# Fitting a nanobody to a glutaredoxin domain

A surface that mixes aromatic rings, exposed backbone and charges of both signs asks several things of a binder at once: nonpolar cover for the rings, hydrogen-bond partners for the backbone, and compatible neighbours for the charges. Such a site was the problem here, on a glutaredoxin domain-containing protein from Gammaproteobacteria.

Target sequence: MPLKALALLLFSLVIADYFHLLEPRLTPNNKSVILYSTSWCRYCEQARDFFTRQNIHFIEKDIERDPIARQEYEQYHGQGVPLIVINDTLMQGFQARRFQQLYEK

Starting nanobody: EVQLLESGGGLVQPGGSLRLSCAASGRTSSIVVMAWFRQAPGKERELVSEITRGGITNYADSVKGRFTISRDNSKNTLYLQMNSLKPEDTAVYYCNAHAELDWYLRIYWGQGTLVTVSS

The two are predicted to dock like this:
Amino acid sequence: MPLKALALLLFSLVIADYFHLLEPRLTPNNKSVILYSTSWCRYCEQARDFFTRQNIHFIEKDIERDPIARQEYEQYHGQGVPLIVINDTLMQGFQARRFQQLYEK
Amino acid sequence: EVQLLESGGGLVQPGGSLRLSCAASGRTSSIVVMAWFRQAPGKERELVSEITRGGITNYADSVKGRFTISRDNSKNTLYLQMNSLKPEDTAVYYCNAHAELDWYLRIYWGQGTLVTVSS
């Protein structure tokens, strides 16, 4: 394989990773997903984008604008945003691998 | 941990000015956004203005041109200069901070400072 072809192959793999083309597809299920968020939250954006790409239905609740959402968040002893609730399991923050483990469990 | 302490609220006549301060203490190096929110009696809390660590600002339409948010990083203090005050600006003003951790933002609130604009 010539050096130019190897470089193009490696670049293509970087592009595929950037566009999430190698992201595993999660198994569909009926679990409830609630996303507690604020208006300024880059990790909430990452969670939302992931749920959308995976066709995961979720309910988003803004804890700074919605007093009921804030009360729920405090009852869960939230430490920050996002706080993700999968049925009765709490996930503080968003990491795609950790979400997959909890969602497919 | 981060603590936020507001000051500078009070009673002022319409057309007057006030400057609010919010002193941040504790682990302030992780703060990425600071903001002022306000809550008028019987209303939901609303964003007034925000400023990123890099100095990018945003304002609610109702305060644009009258309010100025600023941040003194050497003193870890957030300011809100409020000019041309109107009775509808009457509210408790809250300082807010988002501190970045590895995979989430921790949220801190001050206790609030009351601003009353009345003749």
């Amino acid at each position: 394989m010539p050096l130019k072809a190897l470089a193009l192959l490696l670049f293509s793999l970087v592009i595929a990773d950037y566009f999430h083309l190698l992201e595993p597809r999660l198994t569909p299920n009926n679990k409830s997903v609630i996303l507690y968020s604020t208006s300024w939250c880059r990790y909430c954006e990452q969670a939302r984008d992931f749920f959308t790409r995976q066709n995961i239905h979720f309910i988003e609740k803004d804890i700074e604008r919605d007093p009921i959402a804030r009360q729920e968040y405090e009852q869960y002893h939230g430490q920050g945003v996002p706080l993700i609730v999968i049925n009765d399991t709490l996930m503080q923050g968003f990491q795609a691998r950790r979400f997959q483990q909890l969602y497919e469990k | 941990e981060v603590q936020l302490l507001e000051s500078g609220g009070g009673l002022v006549q319409p057309g007057g000015s006030l400057r609010l301060s919010c002193a941040a203490s504790g682990r302030t190096s992780s703060i990425v956004v600071m903001a002022w929110f306000r809550q008028a009696p019987g209303k939901e809390r609303e964003l007034v203005s925000e400023i990123t660590r890099g100095g990018i600002t945003n304002y609610a339409d109702s305060v644009k041109g009258r309010f100025t948010i600023s941040r003194d990083n050497s003193k870890n203090t957030l300011y809100l200069q409020m000019n041309s005050l109107k009775p509808e600006d009457t509210a408790v003003y809250y300082c807010n901070a988002h501190a970045e951790l590895d995979w989430y933002l921790r949220i801190y609130w001050g206790q609030g400072t009351l601003v009353t604009v009345s003749s």

All structures and binding outcomes below were computed predictions, and none was measured in an experiment.

Each trial was made on the best design so far, called the parent, and compared with it. Numbering runs sequentially along each chain, and residues belong to the nanobody unless marked as the target's. At the start, CDR3 supplied most of the contacts, reaching target Trp40, Arg42 and Tyr43 and the segments around target Val81 and Phe94.

## 1. H98A

Swapping CDR3 His98 for alanine gave a predicted gain. The histidine had hydrogen-bonded to target Thr38 and Glu64, whereas alanine rested against target Trp40. Val32 left that ring, but Glu50 gained a hydrogen bond to it, and Ile107 paired its backbone with that of target Gln79. The smaller side chain may have let the surfaces settle together better. This design became the parent.

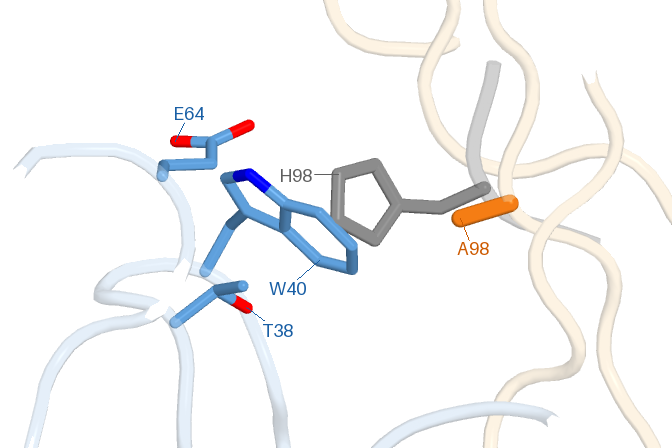
H98A, with the old side chain in gray, the new one in orange, and target Thr38, Trp40 and Glu64 in blue. In every panel, a dashed line is a polar contact in that particular model; a bond that most other predictions lack is treated as absent in the text.

## 2. E50N and I107G

E50N in CDR2 and I107G in CDR3 together brought a large predicted loss. Asn50 gave up the bond to target Trp40 but replaced a like-charge approach to target Glu64 with a hydrogen bond. Gly107 kept its backbone bond while losing isoleucine's packing against target Gly80 and Val81. Either swap could have been responsible.

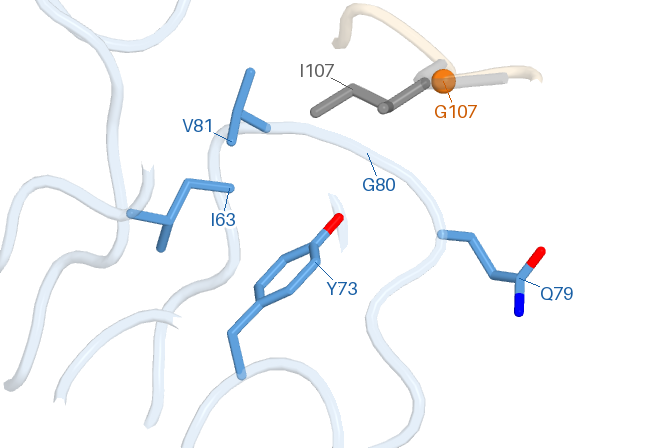
I107G near target Gln79, Gly80 and Val81.

## 3. A98L and I107L

The pair A98L and I107L was predicted to be very harmful. Both leucines lay against target Trp40, and position 107 lost its contacts with target Gln79, Gly80 and Val81. Arg106 gained bonds to target Gln79, but Val33 and Glu50 lost their hold on the tryptophan, suggesting crowding around that ring.

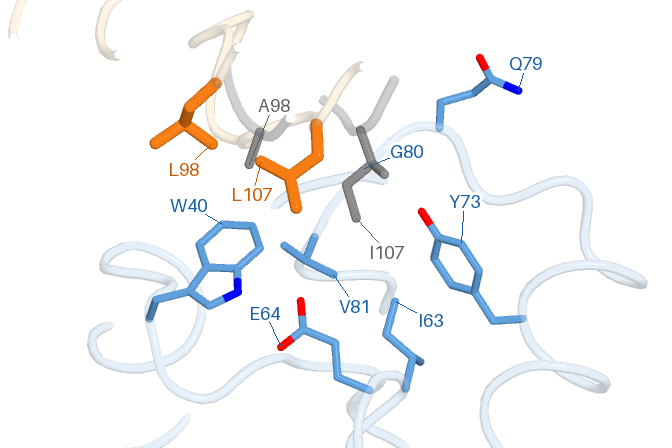
A98L and I107L with target Trp40, Gln79, Gly80 and Val81.

## 4. E50Y and Y104V

A large predicted loss followed E50Y with Y104V. In the parent, Glu50 had bonded to target Trp40, and Tyr104 had covered target Gly80, Gln92 and Gly93. The variant could not be placed reliably on the target, so there were no new contacts to interpret.

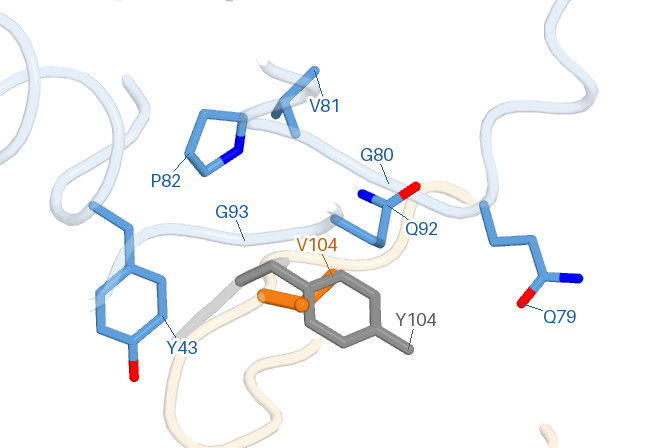
Y104V near target Gly80, Gln92 and Gly93.

## 5. A98T and Y104W

Combining A98T with Y104W was predicted to be harmful. Trp104 kept the tyrosine's contacts and added target Gln79. Thr98 still met target Trp40, but Val33 and Glu50 lost their contacts with it, as they had alongside Leu98. Extra bulk at 98 was a plausible cause, though it was not isolated.

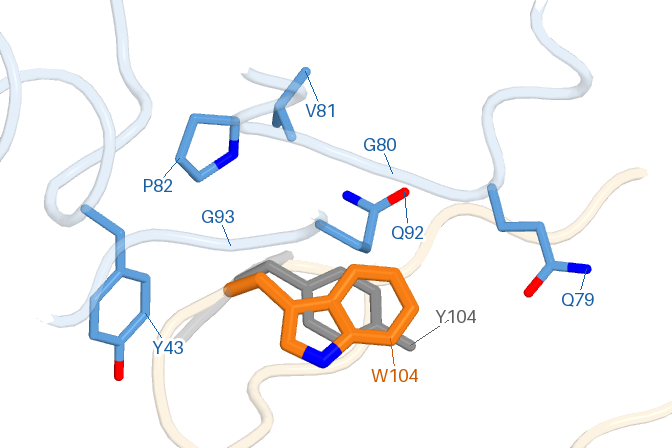
Y104W beside target Gln79, Gly80, Gln92 and Gly93.

## 6. Y104F

On its own, Y104F was predicted to be harmless, with no clear gain. Phenylalanine still covered target Gly80, Gln92 and Gly93 and also reached target Gln79 and Val81. Glycines leave backbone open to a flat ring, and the hydroxyl appeared dispensable. The parent kept Tyr104.

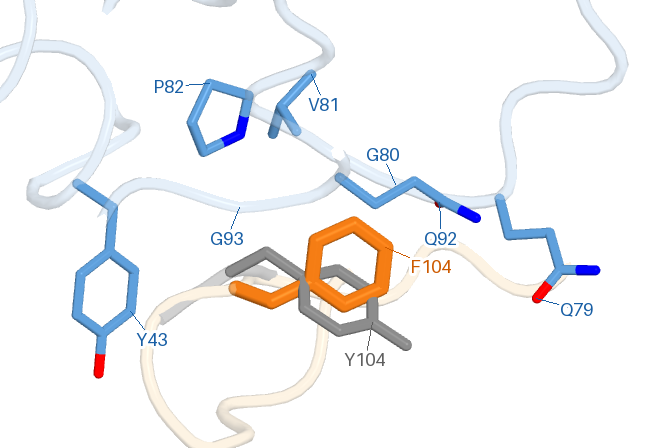
Y104F beside target Gln79, Gly80, Val81, Gln92 and Gly93.

## 7. L105R and I107T

Together, L105R and I107T produced a large predicted loss. Leu105 had nestled against target Trp40, Cys41 and Tyr43, and Ile107 against target Gly80 and Val81. No dependable arrangement of the new complex emerged. Charged or polar groups may have suited these largely nonpolar contacts poorly.

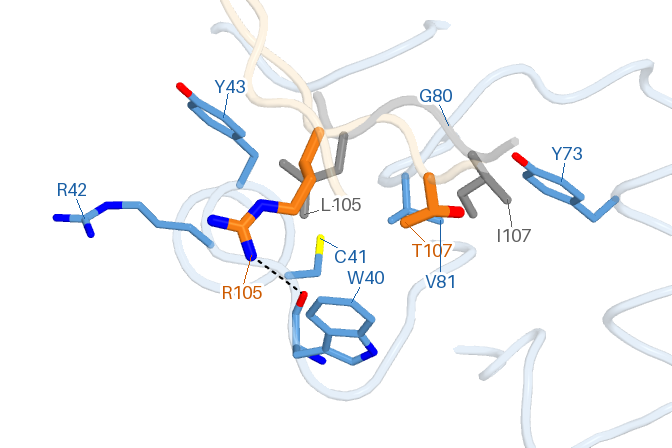
L105R and I107T with target Trp40, Cys41, Tyr43, Gly80 and Val81.

## 8. W103L

The single swap W103L was predicted to be harmful. Leucine preserved the backbone pairing with target Phe94 but lost the packing against target Gln95. A new backbone hydrogen bond between Asp102 and target Tyr43 did not make up for it, suggesting that the broad indole ring contributed useful surface.

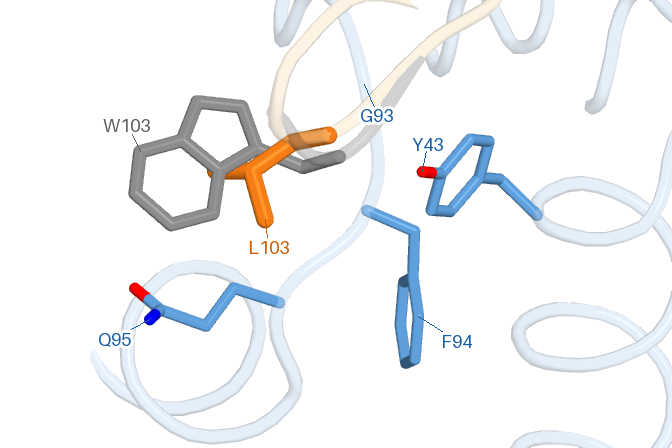
W103L near target Tyr43, Gly93, Phe94 and Gln95.

## 9. L101Y and D102P

L101Y with D102P yielded a predicted gain. The contacts did not explain it: position 101 kept its backbone hydrogen bond to target Tyr43, and position 102 had no lasting contact before or after. Proline may have stiffened CDR3 in a useful shape, but neither swap was tested alone. Both were carried into the new parent.

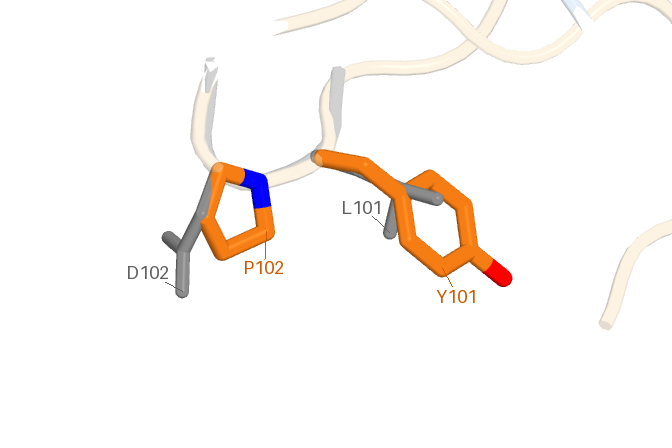
L101Y and D102P, with no target residue close enough to be drawn.

## 10. L105A

Trimming Leu105 to alanine left the prediction about level. Alanine kept the contact with target Trp40 and the backbone pairing with target Val81, but no longer reached target Cys41 or Tyr43. Hydrogen bonds from Glu50 to target Trp40 and from Glu100 to target Tyr43 also disappeared, apparently at little net cost. The parent retained leucine.

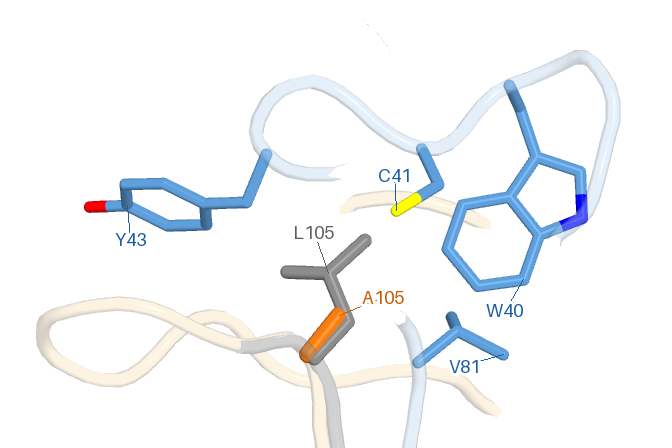
L105A beside target Trp40, Cys41, Tyr43 and Val81.

## 11. L105W

Enlarging the same residue with L105W was predicted to be very harmful. Tryptophan kept all of leucine's contacts and added target Arg42. However, Ala98 came away from target Trp40, and framework Arg45 lost its backbone hydrogen bond with target Arg70. The large ring probably fitted only by displacing other parts of the nanobody.

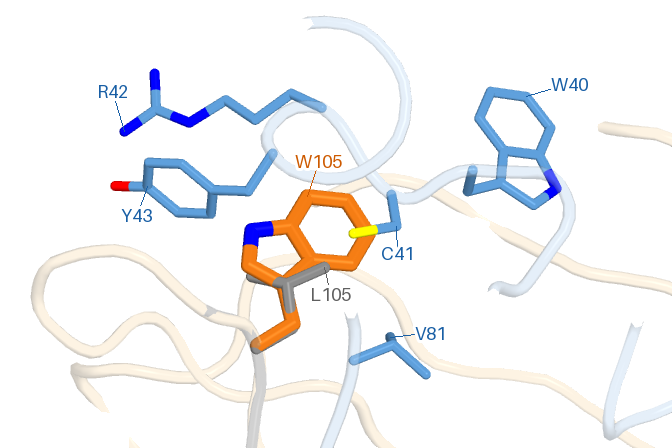
L105W among target Trp40, Cys41, Arg42, Tyr43 and Val81.

## 12. E50M

E50M alone caused a large predicted loss. Although close to the like charge of target Glu64, Glu50 had hydrogen-bonded to target Trp40 and formed a salt bridge with target Arg65 in this parent. Methionine only grazed the tryptophan, and backbone hydrogen bonds involving Arg45, Tyr101 and Ile107 vanished too. The carboxylate may have helped set the orientation of the whole nanobody.

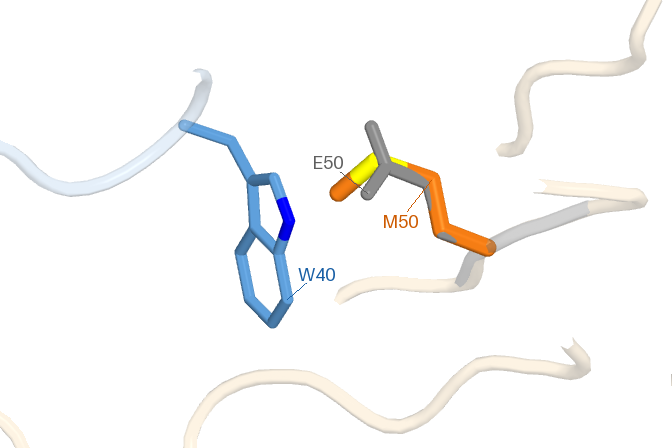
E50M near target Trp40, with the old binder laid onto the new pose.

## 13. L105V

L105V came out as a predicted loss. Like alanine, valine held target Trp40 and Val81 while releasing target Cys41 and Tyr43, and the same Glu50 and Glu100 hydrogen bonds went. This time the salt bridge from Glu50 to target Arg65 also broke. Since alanine was tolerated, shortness was an unlikely cause; valine's branching next to the backbone may have fitted poorly.

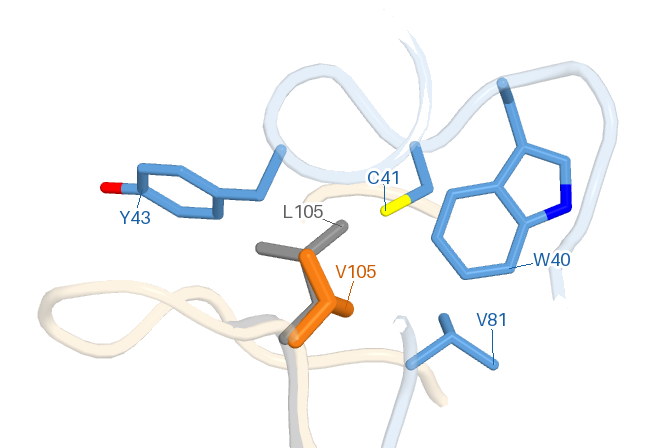
L105V beside target Trp40, Cys41, Tyr43 and Val81.

## 14. V32I and L105A

Pairing V32I in CDR1 with L105A was predicted to be helpful. Val32 had made no lasting contact in the parent, whereas the longer isoleucine reached target Trp40. Ala105 behaved as in trial 10, Glu100 gained packing against target Arg42, and Trp103 replaced Tyr101 in making a backbone hydrogen bond to target Tyr43. Because L105A alone had been neutral on this parent, the gain pointed to Ile32, at least alongside Ala105. Both swaps passed into the parent.

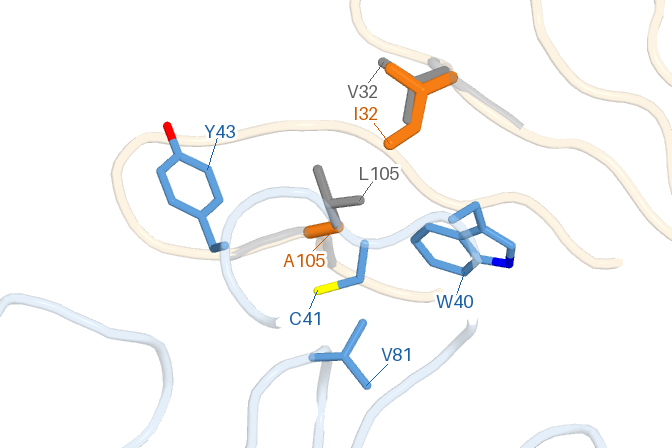
V32I and L105A with target Trp40, Cys41, Tyr43 and Val81.

## 15. E50M and R106Y

E50M with R106Y gave a large predicted loss. Met50 lay against target Trp40, and Tyr106 settled on target Gln79, which arginine had only brushed. Meanwhile Trp103 lost its bond to target Tyr43, and Tyr104 left target Gln92. Trial 12 cast suspicion on methionine, without clearing the tyrosine.

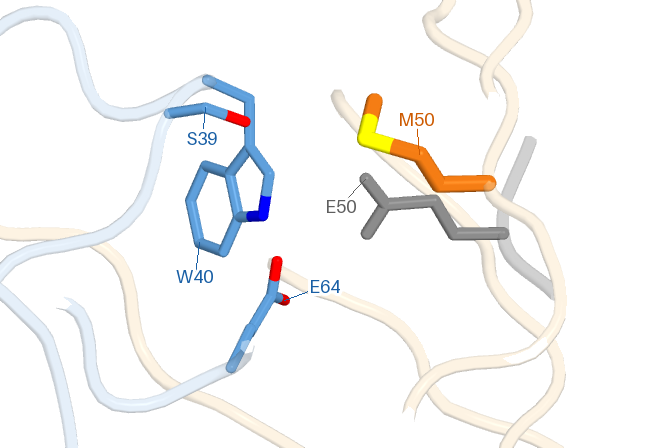
E50M near target Ser39, Trp40 and Glu64.

## 16. A98T and Y101H

The swaps A98T and Y101H were predicted to be very harmful. Threonine made only marginal contact with target Trp40, where alanine had packed, and position 101 skimmed target Tyr43 both before and after. Glu100 lost its packing against target Arg42 and Tyr43, as did Tyr104 against target Gly80. One or both swaps may have shifted CDR3.

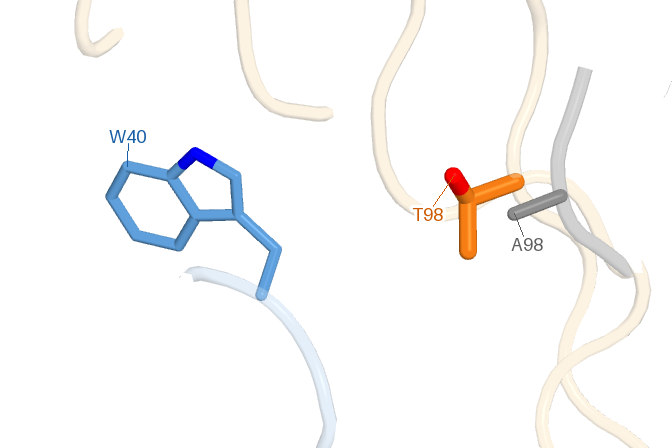
A98T beside target Trp40.

## 17. E100R and A105L

A large predicted loss accompanied E100R and A105L. Leucine recovered target Cys41 and Tyr43, but Ile32 left target Trp40. Arg100 still lay against target Tyr43 and forfeited the salt bridge to target Arg42. Reversing the charge near that arginine was a likely cause, although leucine may also have undone the benefit of Ile32.

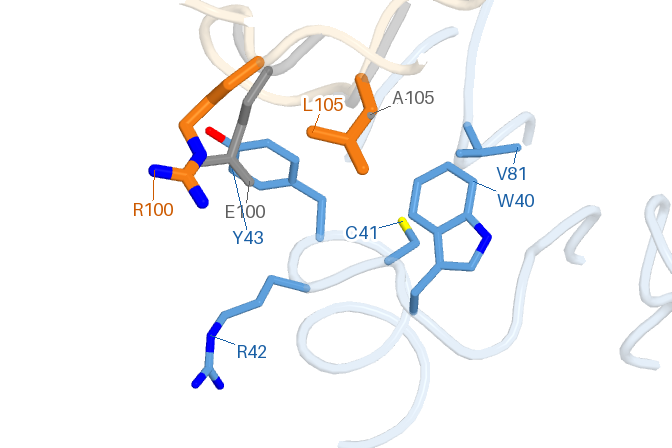
E100R and A105L with target Trp40, Cys41, Arg42 and Tyr43.

## 18. A98L and E100P

Introducing A98L with E100P was predicted to be very harmful. Ala98 had sat against target Trp40, and Glu100 had paired with target Arg42; the variant had no trustworthy placement. Added bulk, the missing charge and proline's constraint on the backbone were all possible causes.

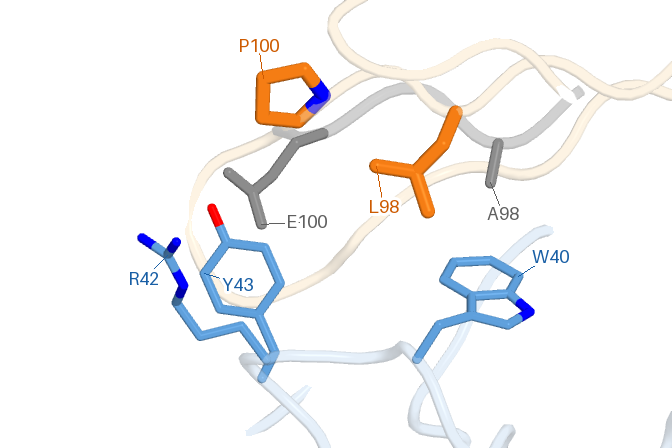
A98L and E100P near target Trp40, Arg42 and Tyr43.

## 19. E50V and A105M

E50V combined with A105M led to a large predicted loss. Valine removed the like charge near target Glu64 but found no stable contact of its own. Met105 added target Tyr43 to alanine's contacts, while Ile32 and Val33 left target Trp40 and Glu44 left target Pro67. Losing the CDR1 packing may have mattered, whichever swap caused it.

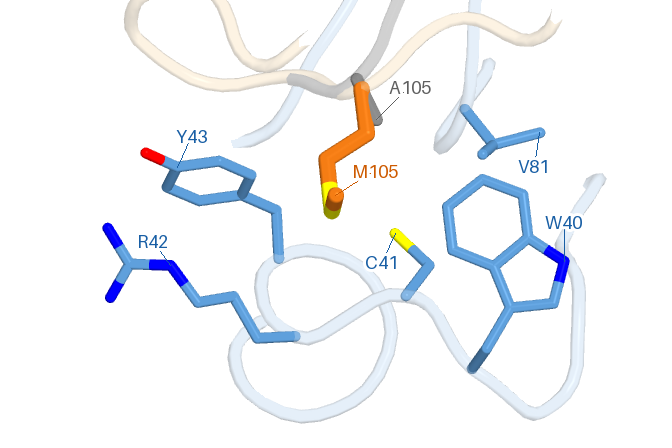
A105M among target Trp40, Tyr43 and Val81.

## The resulting design

The best design came from trial 14 and carried V32I, H98A, L101Y, D102P and L105A. It showed a large predicted gain over the start, and its interface was modelled with confidence.

Final nanobody: EVQLLESGGGLVQPGGSLRLSCAASGRTSSIIVMAWFRQAPGKERELVSEITRGGITNYADSVKGRFTISRDNSKNTLYLQMNSLKPEDTAVYYCNAAAEYPWYARIYWGQGTLVTVSS

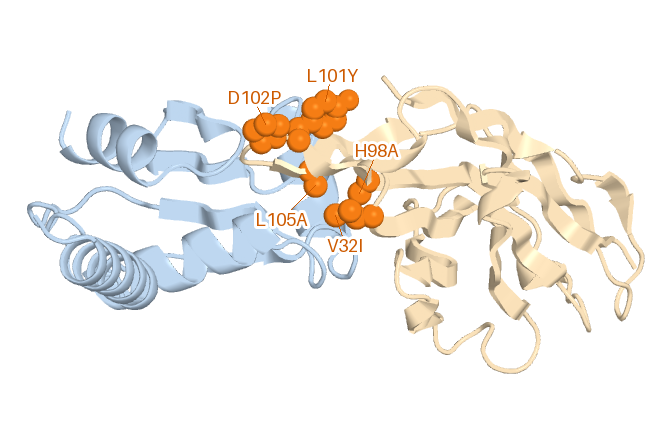
The whole final complex, with the target in pale blue, the binder in pale orange, and side chains that differ from the start as orange spheres.

## What this target wants from a binder

The predictions favored surrounding target Trp40 with modest nonpolar side chains: Ile32, Val33, Ala98 and Ala105. Alanine outperformed histidine at 98, and leucine or threonine there appeared only in losing pairs. At 105, alanine and leucine were comparable before Ile32 arrived, while valine and especially tryptophan were disfavored.

Backbone hydrogen bonds tied nanobody positions 103, 105 and 107 to target Phe94, Val81 and Gln79. Along this stretch, the predictions preferred tryptophan to leucine at 103 and accepted tyrosine or phenylalanine at 104. They also supported keeping Ile107 and adopting Tyr101 with Pro102, on evidence from paired swaps only.

Among charged residues, the predictions favored Glu100 opposite target Arg42, again judging from pairs, and glutamate at 50 despite nearby target Glu64. Every design that replaced either glutamate suffered a large predicted loss. They also argued against bulk that added local contacts while pulling other residues off target Trp40.